Researcher: The target is an SRCR domain-containing protein from Streptomyces, possibly just one domain of it: MNESLPVDVADMLAAVLNGGTLVHIALRRQVPHLSVRARCTCGCGTAYFELDTSKMEPAPTGPGTVVAAESQLVTEAGECPGEVLVFTQGGYLSWLEVCSWSDDIEVTLAAACNWLQTRS

The starting binder is a nanobody: QWQLVESGGGLVQAGGSLRLSCTASGFDVRDVYNGWYRQTAGNEREWVAWITVTGRTYYADSVKGRFTISRDNAKNTVYLQMNSLKPEDTAVYYCAAKSRRPERFILVQYWGQGTPVTVSS

In silico complex, binder last:
Amino acid sequence: MNESLPVDVADMLAAVLNGGTLVHIALRRQVPHLSVRARCTCGCGTAYFELDTSKMEPAPTGPGTVVAAESQLVTEAGECPGEVLVFTQGGYLSWLEVCSWSDDIEVTLAAACNWLQTRS
Amino acid sequence: QWQLVESGGGLVQAGGSLRLSCTASGFDVRDVYNGWYRQTAGNEREWVAWITVTGRTYYADSVKGRFTISRDNAKNTVYLQMNSLKPEDTAVYYCAAKSRRPERFILVQYWGQGTPVTVSS
Repeated sequence: MNESLPVDVADMLAAVLNGGTLVHIALRRQVPHLSVRARCTCGCGTAYFELDTSKMEPAPTGPGTVVAAESQLVTEAGECPGEVLVFTQGGYLSWLEVCSWSDDIEVTLAAACNWLQTRS
Repeated sequence: QWQLVESGGGLVQAGGSLRLSCTASGFDVRDVYNGWYRQTAGNEREWVAWITVTGRTYYADSVKGRFTISRDNAKNTVYLQMNSLKPEDTAVYYCAAKSRRPERFILVQYWGQGTPVTVSS
């Protein structure tokens, strides 16, 4: 209850885990139980999660680390300054990663919510 | 521990081709983001190409259609194939990687030493 997700994280997870696959359905069930244990010190908005896996069924991703969602970021001007990825470990949400390669466009997780590209 | 070593630079005539290589040690290229940047004297470093952990590729407008980034997992190497080279492509080319350290809650960017490319008219 006291471990609500930050708005930028909650909005991004809702936007990218919106599919009808068994994986996305299972991962959405995990979201209410997530907390953010850390953010990347670079300021990009990457969020590392904590989840009590003993009380949750894993999503059917298979073993190991899997990218469960990937979205290209496209600005209103049509530039692609980065992307967002959702990583799972063993079927459990593990972190939400923001990667930027542009030097001219600031990419934060909040800004990225306005620039989502839902398919590669 | 972690190293990126570029090779393949040199002198080439306009219209020619070069293939740059970036060999990683201490990490697997499949686990990181990789990219190429370039820098001319007196200017800021400019992004050229990027390949993501899932294999998607992105290019600066100035090189689209001429340059191709690729990855050879068996050799732990990222390539930049540069075709139809122009004098404007003359620069020092740098390999970059963003390595994730989830146990330290950070993405860390590493740079190679650079490999010079000169395109003569």

How does it sit on the target?

Modeller: It has no reliably placed position. All the structures and binding outcomes here are computed predictions, not measurements. Numbering runs sequentially along each chain, without an antibody scheme. Each step mutates the reference, meaning the best design so far.

Researcher: With isoleucine in place of Tyr58 in the binder's CDR2, would binding be weaker or stronger?

Modeller: Weaker, by prediction. An aromatic ring and its hydroxyl are lost, but neither version has a dependable pose, so no contact can be blamed. Tyr58 stays.

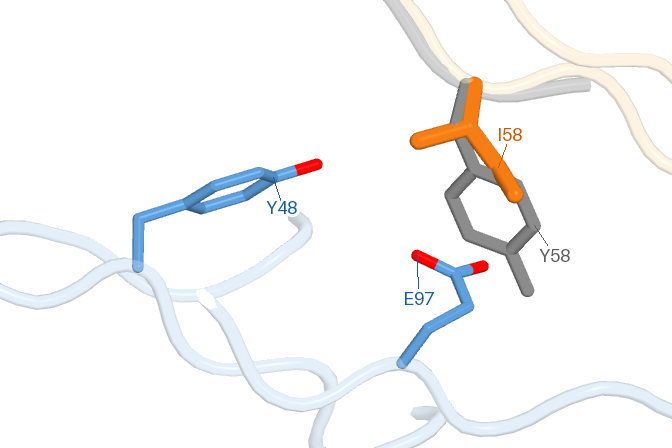
Isoleucine (orange) in place of Tyr58 (gray), with the old binder overlaid on the new pose and target Tyr48 and Glu97 in blue. Throughout, dashed lines are the polar contacts of just the one model drawn; the text follows the consensus of the predictions, so the two can differ.

Researcher: True or false: arginine in place of Phe105, in CDR3, changes binding very little.

Modeller: False; predicted binding deteriorates. A hydrophobic ring becomes a flexible, charged chain, though the placement is too uncertain, before and after, to show why that matters. Phe105 stays.

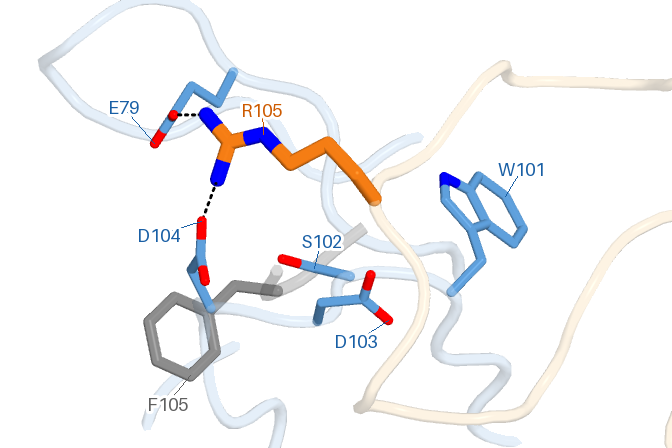
Arginine in place of Phe105, with the old binder overlaid on the new pose and target Glu79, Trp101 and Asp103 shown.

Researcher: Up, down or flat: how does histidine in place of Ile106, next along CDR3, affect binding?

Modeller: Down, in the prediction. Histidine is more polar, but with neither version settling on the target, contacts offer no explanation. The starting design remains the reference.

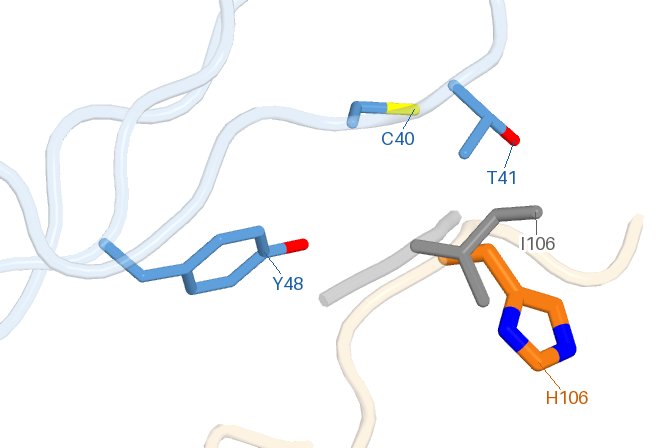
Histidine in place of Ile106, with target Cys40, Thr41 and Tyr48.

Researcher: What follows from histidine in place of Arg100 in CDR3?

Modeller: Improvement, and the predicted gain is large. The previously unsettled binder now takes a definite pose. His100 rests against target Cys40, Thr46 and Glu97 and hydrogen-bonds to Thr46. A compact polar ring seems to fit this spot better than a long arginine. This becomes the reference.

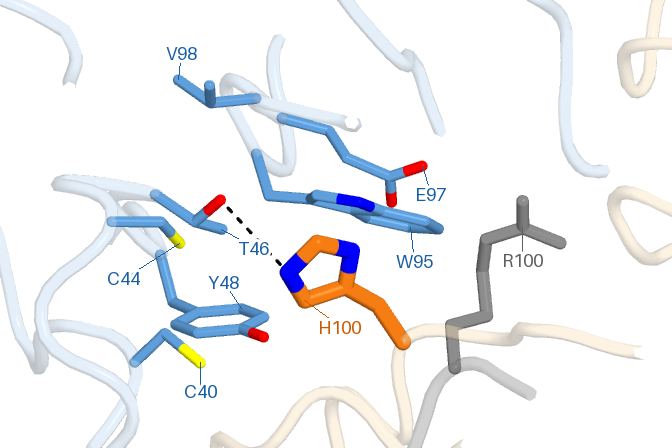
Histidine in place of Arg100, with target Cys40, Thr46 and Glu97.

Researcher: Would tyrosine in place of that His100 bind more weakly than the new reference, or more strongly?

Modeller: More weakly, the prediction says. Tyrosine still meets target Thr46 and Glu97, but leaves Cys40 and trades the Thr46 hydrogen bond for one to the backbone of Val98. The longer ring probably cannot reproduce histidine's geometry, and His100 stays.

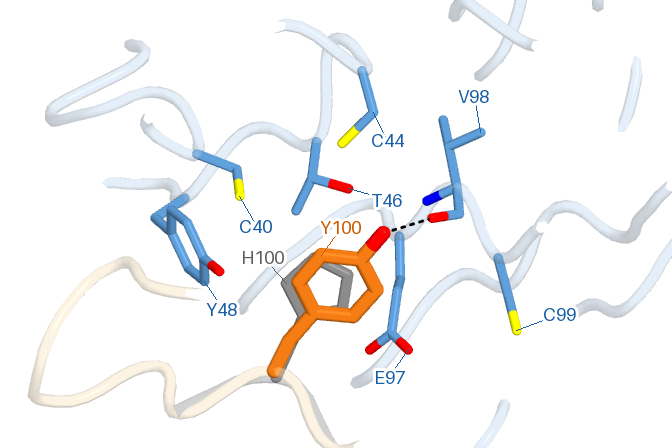
Tyrosine in place of His100, with target Cys40, Thr46, Glu97 and Val98.

Researcher: True or false: isoleucine in place of Arg101 in CDR3 makes little difference.

Modeller: False; modelled binding improves, and Ile101 joins the reference. Both side chains only graze target Tyr48, so the contacts don't explain the gain. A less flexible residue might help shape the loop beside His100, but that is conjecture.

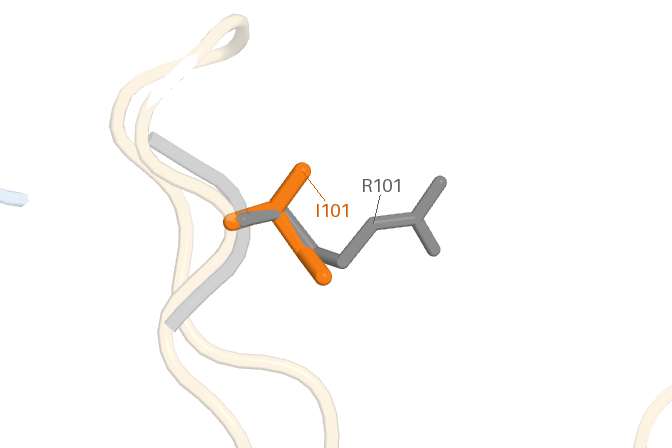
Isoleucine in place of Arg101, with no target residue close enough to draw.

Researcher: Up, down or flat for glycine in place of the binder's His100?

Modeller: Sharply down, as computed. Histidine now hydrogen-bonds to both Thr46 and Glu97 of the target and leans on Cys40. Glycine has no side chain to do any of this, and the pose becomes uncertain, suggesting that His100 anchors the binder. It stays.

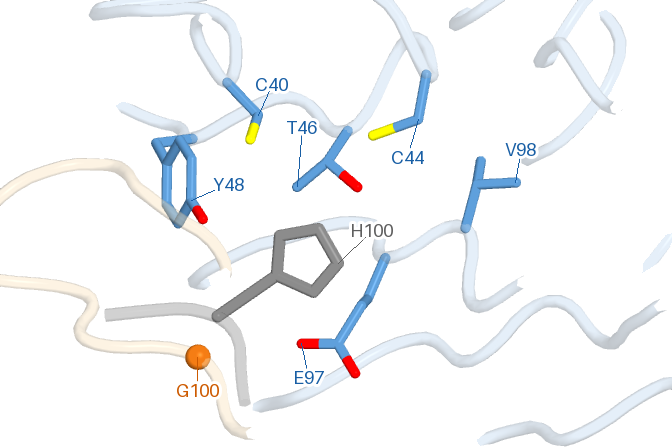
Glycine in place of His100, with target Cys40, Thr46 and Glu97.

Researcher: Give me a verdict on proline in place of the binder's Ile101.

Modeller: Decline, in predicted binding. Proline brushes target Tyr48 just as isoleucine does, and His100 even adds a contact with target Cys44, so the contacts give no clear cause. Proline's constrained backbone may suit the loop poorly. Ile101 stays.

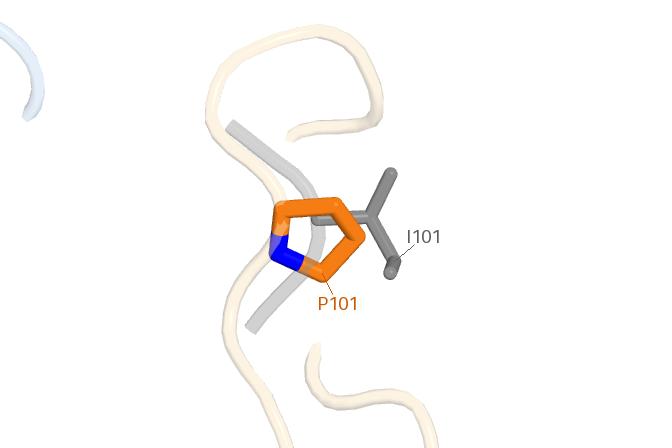
Proline in place of Ile101, with no target residue near enough to show.

Researcher: Weaker or stronger with tyrosine in place of Thr52 in CDR2?

Modeller: Much weaker is the expectation. Threonine lightly touches target Glu70, Glu83 and Trp101, whereas tyrosine presses against Glu83 and Trp101. The big ring plausibly crowds this acidic patch, so closer contact need not help. The reference is unchanged.

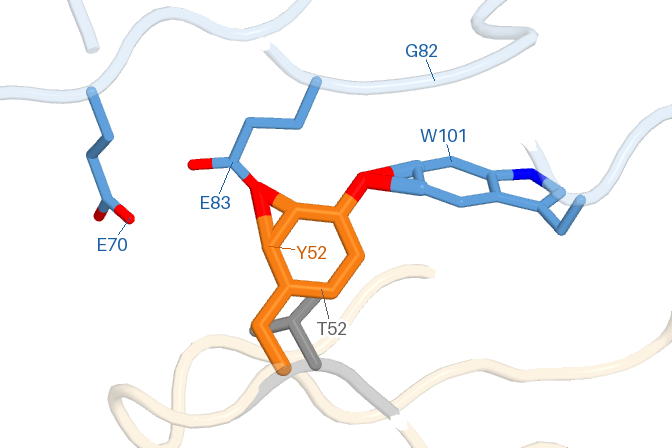
Tyrosine in place of Thr52, with target Glu70, Glu83 and Trp101.

Researcher: True or false: phenylalanine in place of Leu107, in CDR3, changes binding very little.

Modeller: True, as predicted. Leucine lies against target Cys42, while phenylalanine reaches Cys40 and Glu97. Meanwhile His100 gives up target Cys40 and Thr46 and hydrogen-bonds to Tyr48 and Trp95. The gains and losses appear to cancel, and Leu107 stays.

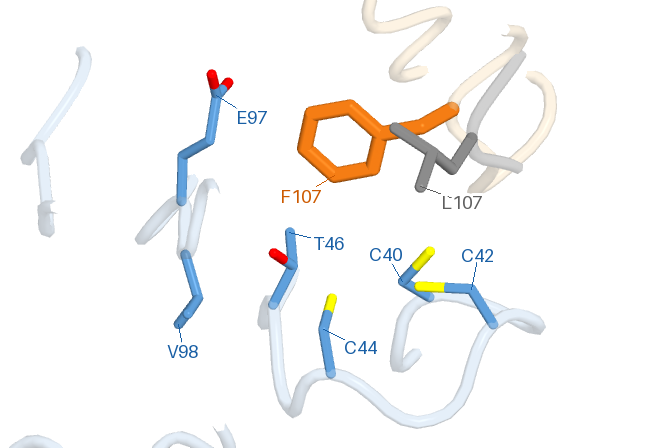
Phenylalanine in place of Leu107, with target Cys40, Cys42 and Glu97.

Researcher: Does isoleucine in place of the binder's Thr52 send binding up, down or leave it flat?

Modeller: Flat, by prediction. Isoleucine makes fuller contact with target Glu83 and Trp101, but binder Arg56 stops resting on target Glu70. That may be an even trade, and the mutation is not kept.

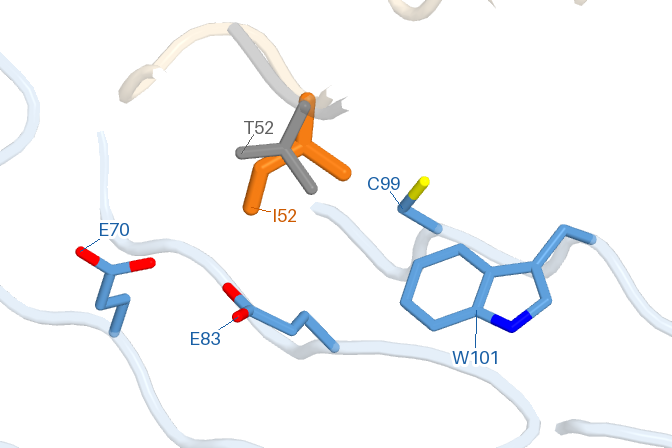
Isoleucine in place of Thr52, with target Glu70, Glu83 and Trp101.

Researcher: A verdict on leucine in place of Tyr33, in CDR1?

Modeller: Decline, as modelled. Tyrosine covers the target's strand residues Leu85, Glu97 and Cys99 and hydrogen-bonds to Glu97; leucine meets Trp101 instead. Binder Tyr58 also loses its bond to target Glu83, and binder Arg56 nears the like-charged target Arg119. His100 gains target Cys44, apparently too little to compensate. Tyr33 stays.

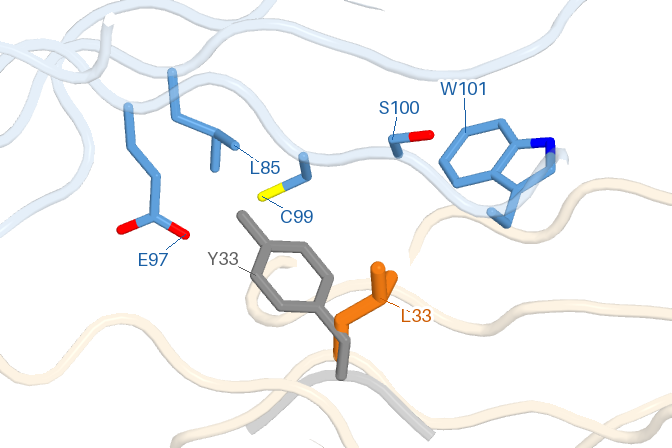
Leucine in place of Tyr33, with target Leu85, Glu97, Cys99 and Trp101.

Researcher: Would glutamate in place of the binder's Ile106 make binding weaker or stronger?

Modeller: Probably neither; the predictions are roughly equal. Either residue only skims target Cys40, Thr41 and Tyr48, so the new charge may simply face solvent. Ile106 stays.

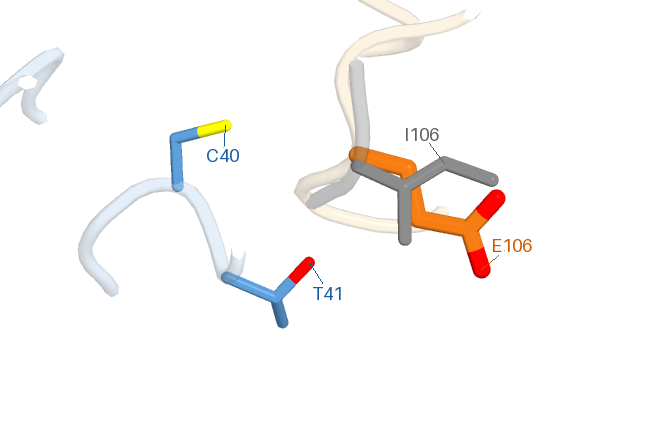
Glutamate in place of Ile106, with target Cys40 and Thr41.

Researcher: True or false: methionine in place of Trp50, in CDR2, leaves binding much the same.

Modeller: True, in the prediction. Methionine keeps the contact with target Trp101 but loses Cys99. Binder Tyr33 moves its hydrogen bond and packing from target Glu97 to Glu83 and also meets Trp101, which may make up the difference. Trp50 stays.

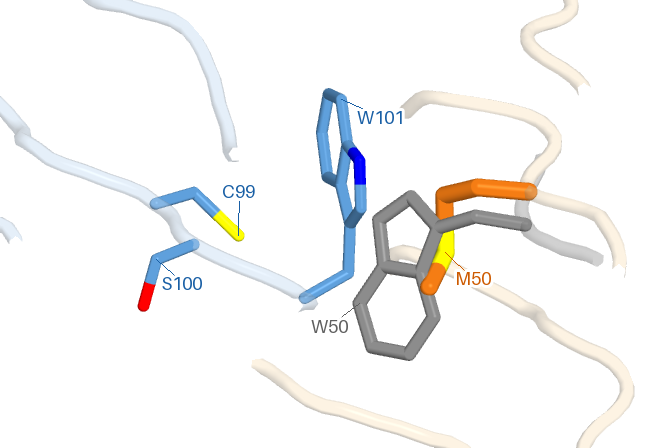
Methionine in place of Trp50, with target Cys99, Ser100 and Trp101.

Researcher: Up, down or flat for threonine in place of Asn34, in CDR1?

Modeller: Flat, as computed. Neither residue holds a consistent contact with the target, so this exchange of small polar side chains probably goes unfelt at the interface. Asn34 stays.

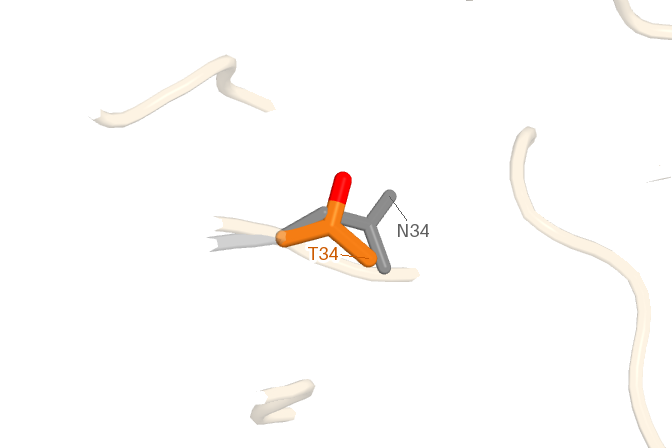
Threonine in place of Asn34, with no target residue within drawing distance.

Researcher: What comes of leucine in place of the binder's Tyr58?

Modeller: Decline is predicted. Tyrosine lies against target Gln72, Cys80, Glu83 and Trp101 and hydrogen-bonds to Glu83. Leucine keeps only Cys80 and Trp101. Binder Tyr33 picks up a bond to Glu83 but stops packing against target Glu97, and binder Arg56 no longer rests on target Glu70. This partly polar surface seems to favor a ring with a hydroxyl over an aliphatic chain. Tyr58 stays.

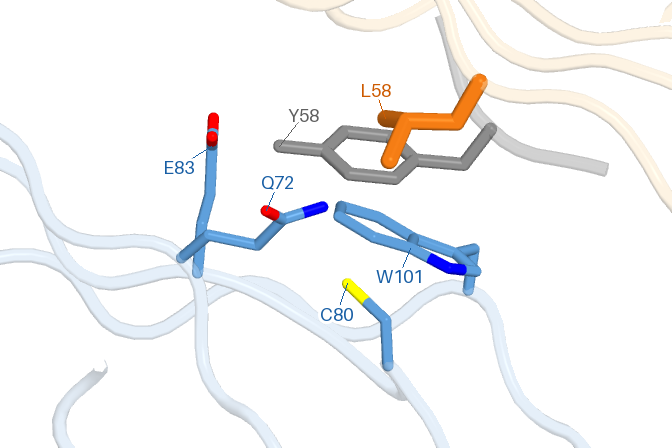
Leucine in place of Tyr58, with target Gln72, Cys80, Glu83 and Trp101.

Researcher: Weaker or stronger with tryptophan in place of the binder's His100?

Modeller: Far weaker, by prediction. Histidine's fit against target Cys40, Thr46 and Glu97 gives way to a binder that cannot be placed reliably. The double ring is probably too large to make the same hydrogen bonds. His100 stays.

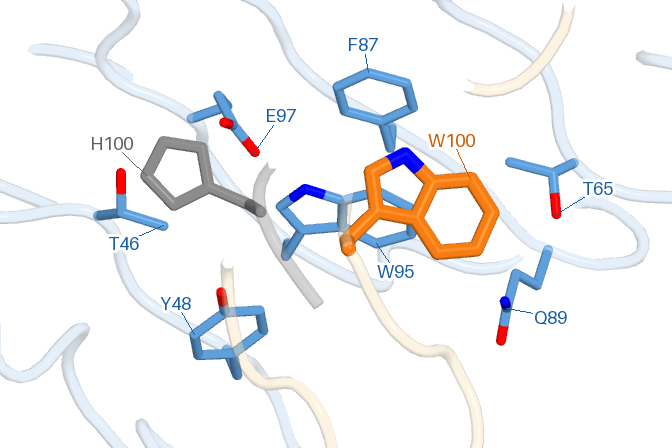
Tryptophan in place of His100, with target Thr46, Tyr48, Trp95 and Glu97.

Researcher: True or false: serine in place of the binder's Thr52 changes binding very little.

Modeller: False; predicted binding improves. Where threonine only grazes the target, serine hydrogen-bonds to both Glu70 and Glu83. Binder Arg56 swaps its salt bridge with Glu70 for a hydrogen bond to target Gln72, and binder Lys98 gains contact with target Cys99. Dropping the methyl group may let the hydroxyl reach both carboxylates. Ser52 joins the reference.

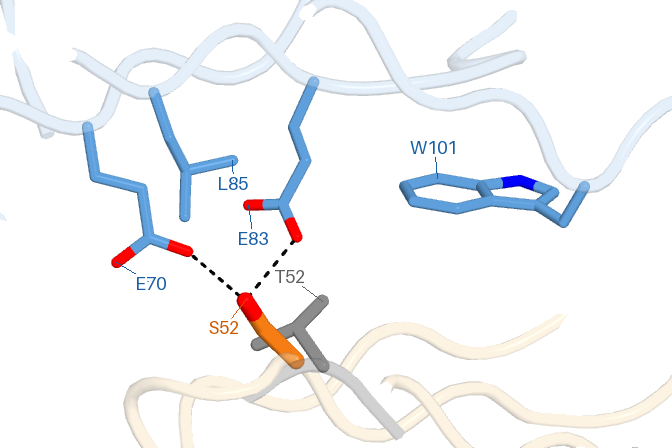
Serine in place of Thr52, with target Glu70, Glu83 and Trp101.

Researcher: Which design ranks best overall?

Modeller: The one carrying Ser52, His100 and Ile101. It ranks far above the start, with a confidently predicted interface: QWQLVESGGGLVQAGGSLRLSCTASGFDVRDVYNGWYRQTAGNEREWVAWISVTGRTYYADSVKGRFTISRDNAKNTVYLQMNSLKPEDTAVYYCAAKSHIPERFILVQYWGQGTPVTVSS

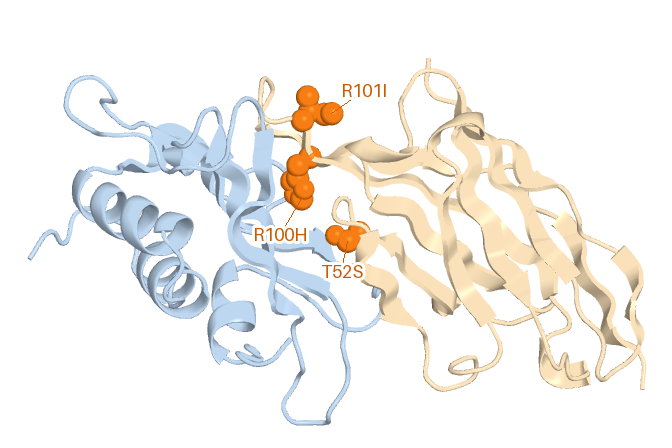
The whole final complex, with the target pale blue, the binder pale orange and the side chains that differ from the start as orange spheres.

Researcher: What does this target want from a binder?

Modeller: Above all, the predictions favor histidine at binder position 100, bonding to target Thr46 and Glu97. They also favor a small hydroxyl at 52 for target Glu70 and Glu83, and tyrosines at 33 and 58, each combining broad packing with a hydrogen bond to a glutamate. At binder position 101, isoleucine is preferred to arginine or proline, for unclear reasons.

Around these, binder Trp47 and Trp50 lie against target Trp101, whose backbone bonds to binder Tyr37, and binder Thr54 bonds to target Glu70. In CDR3, Pro102 meets target Tyr48 and Trp95, and Phe105 meets target Arg37, Ala38 and Tyr48.

The predictions argue against glycine or larger side chains at 100, a bulky ring at 52, aliphatic replacements for tyrosine at 33 or 58 and, on evidence from the unsettled starting design, arginine at 105 or histidine at 106. They tolerate threonine at 34, methionine at 50, glutamate at 106 and phenylalanine at 107, without gain.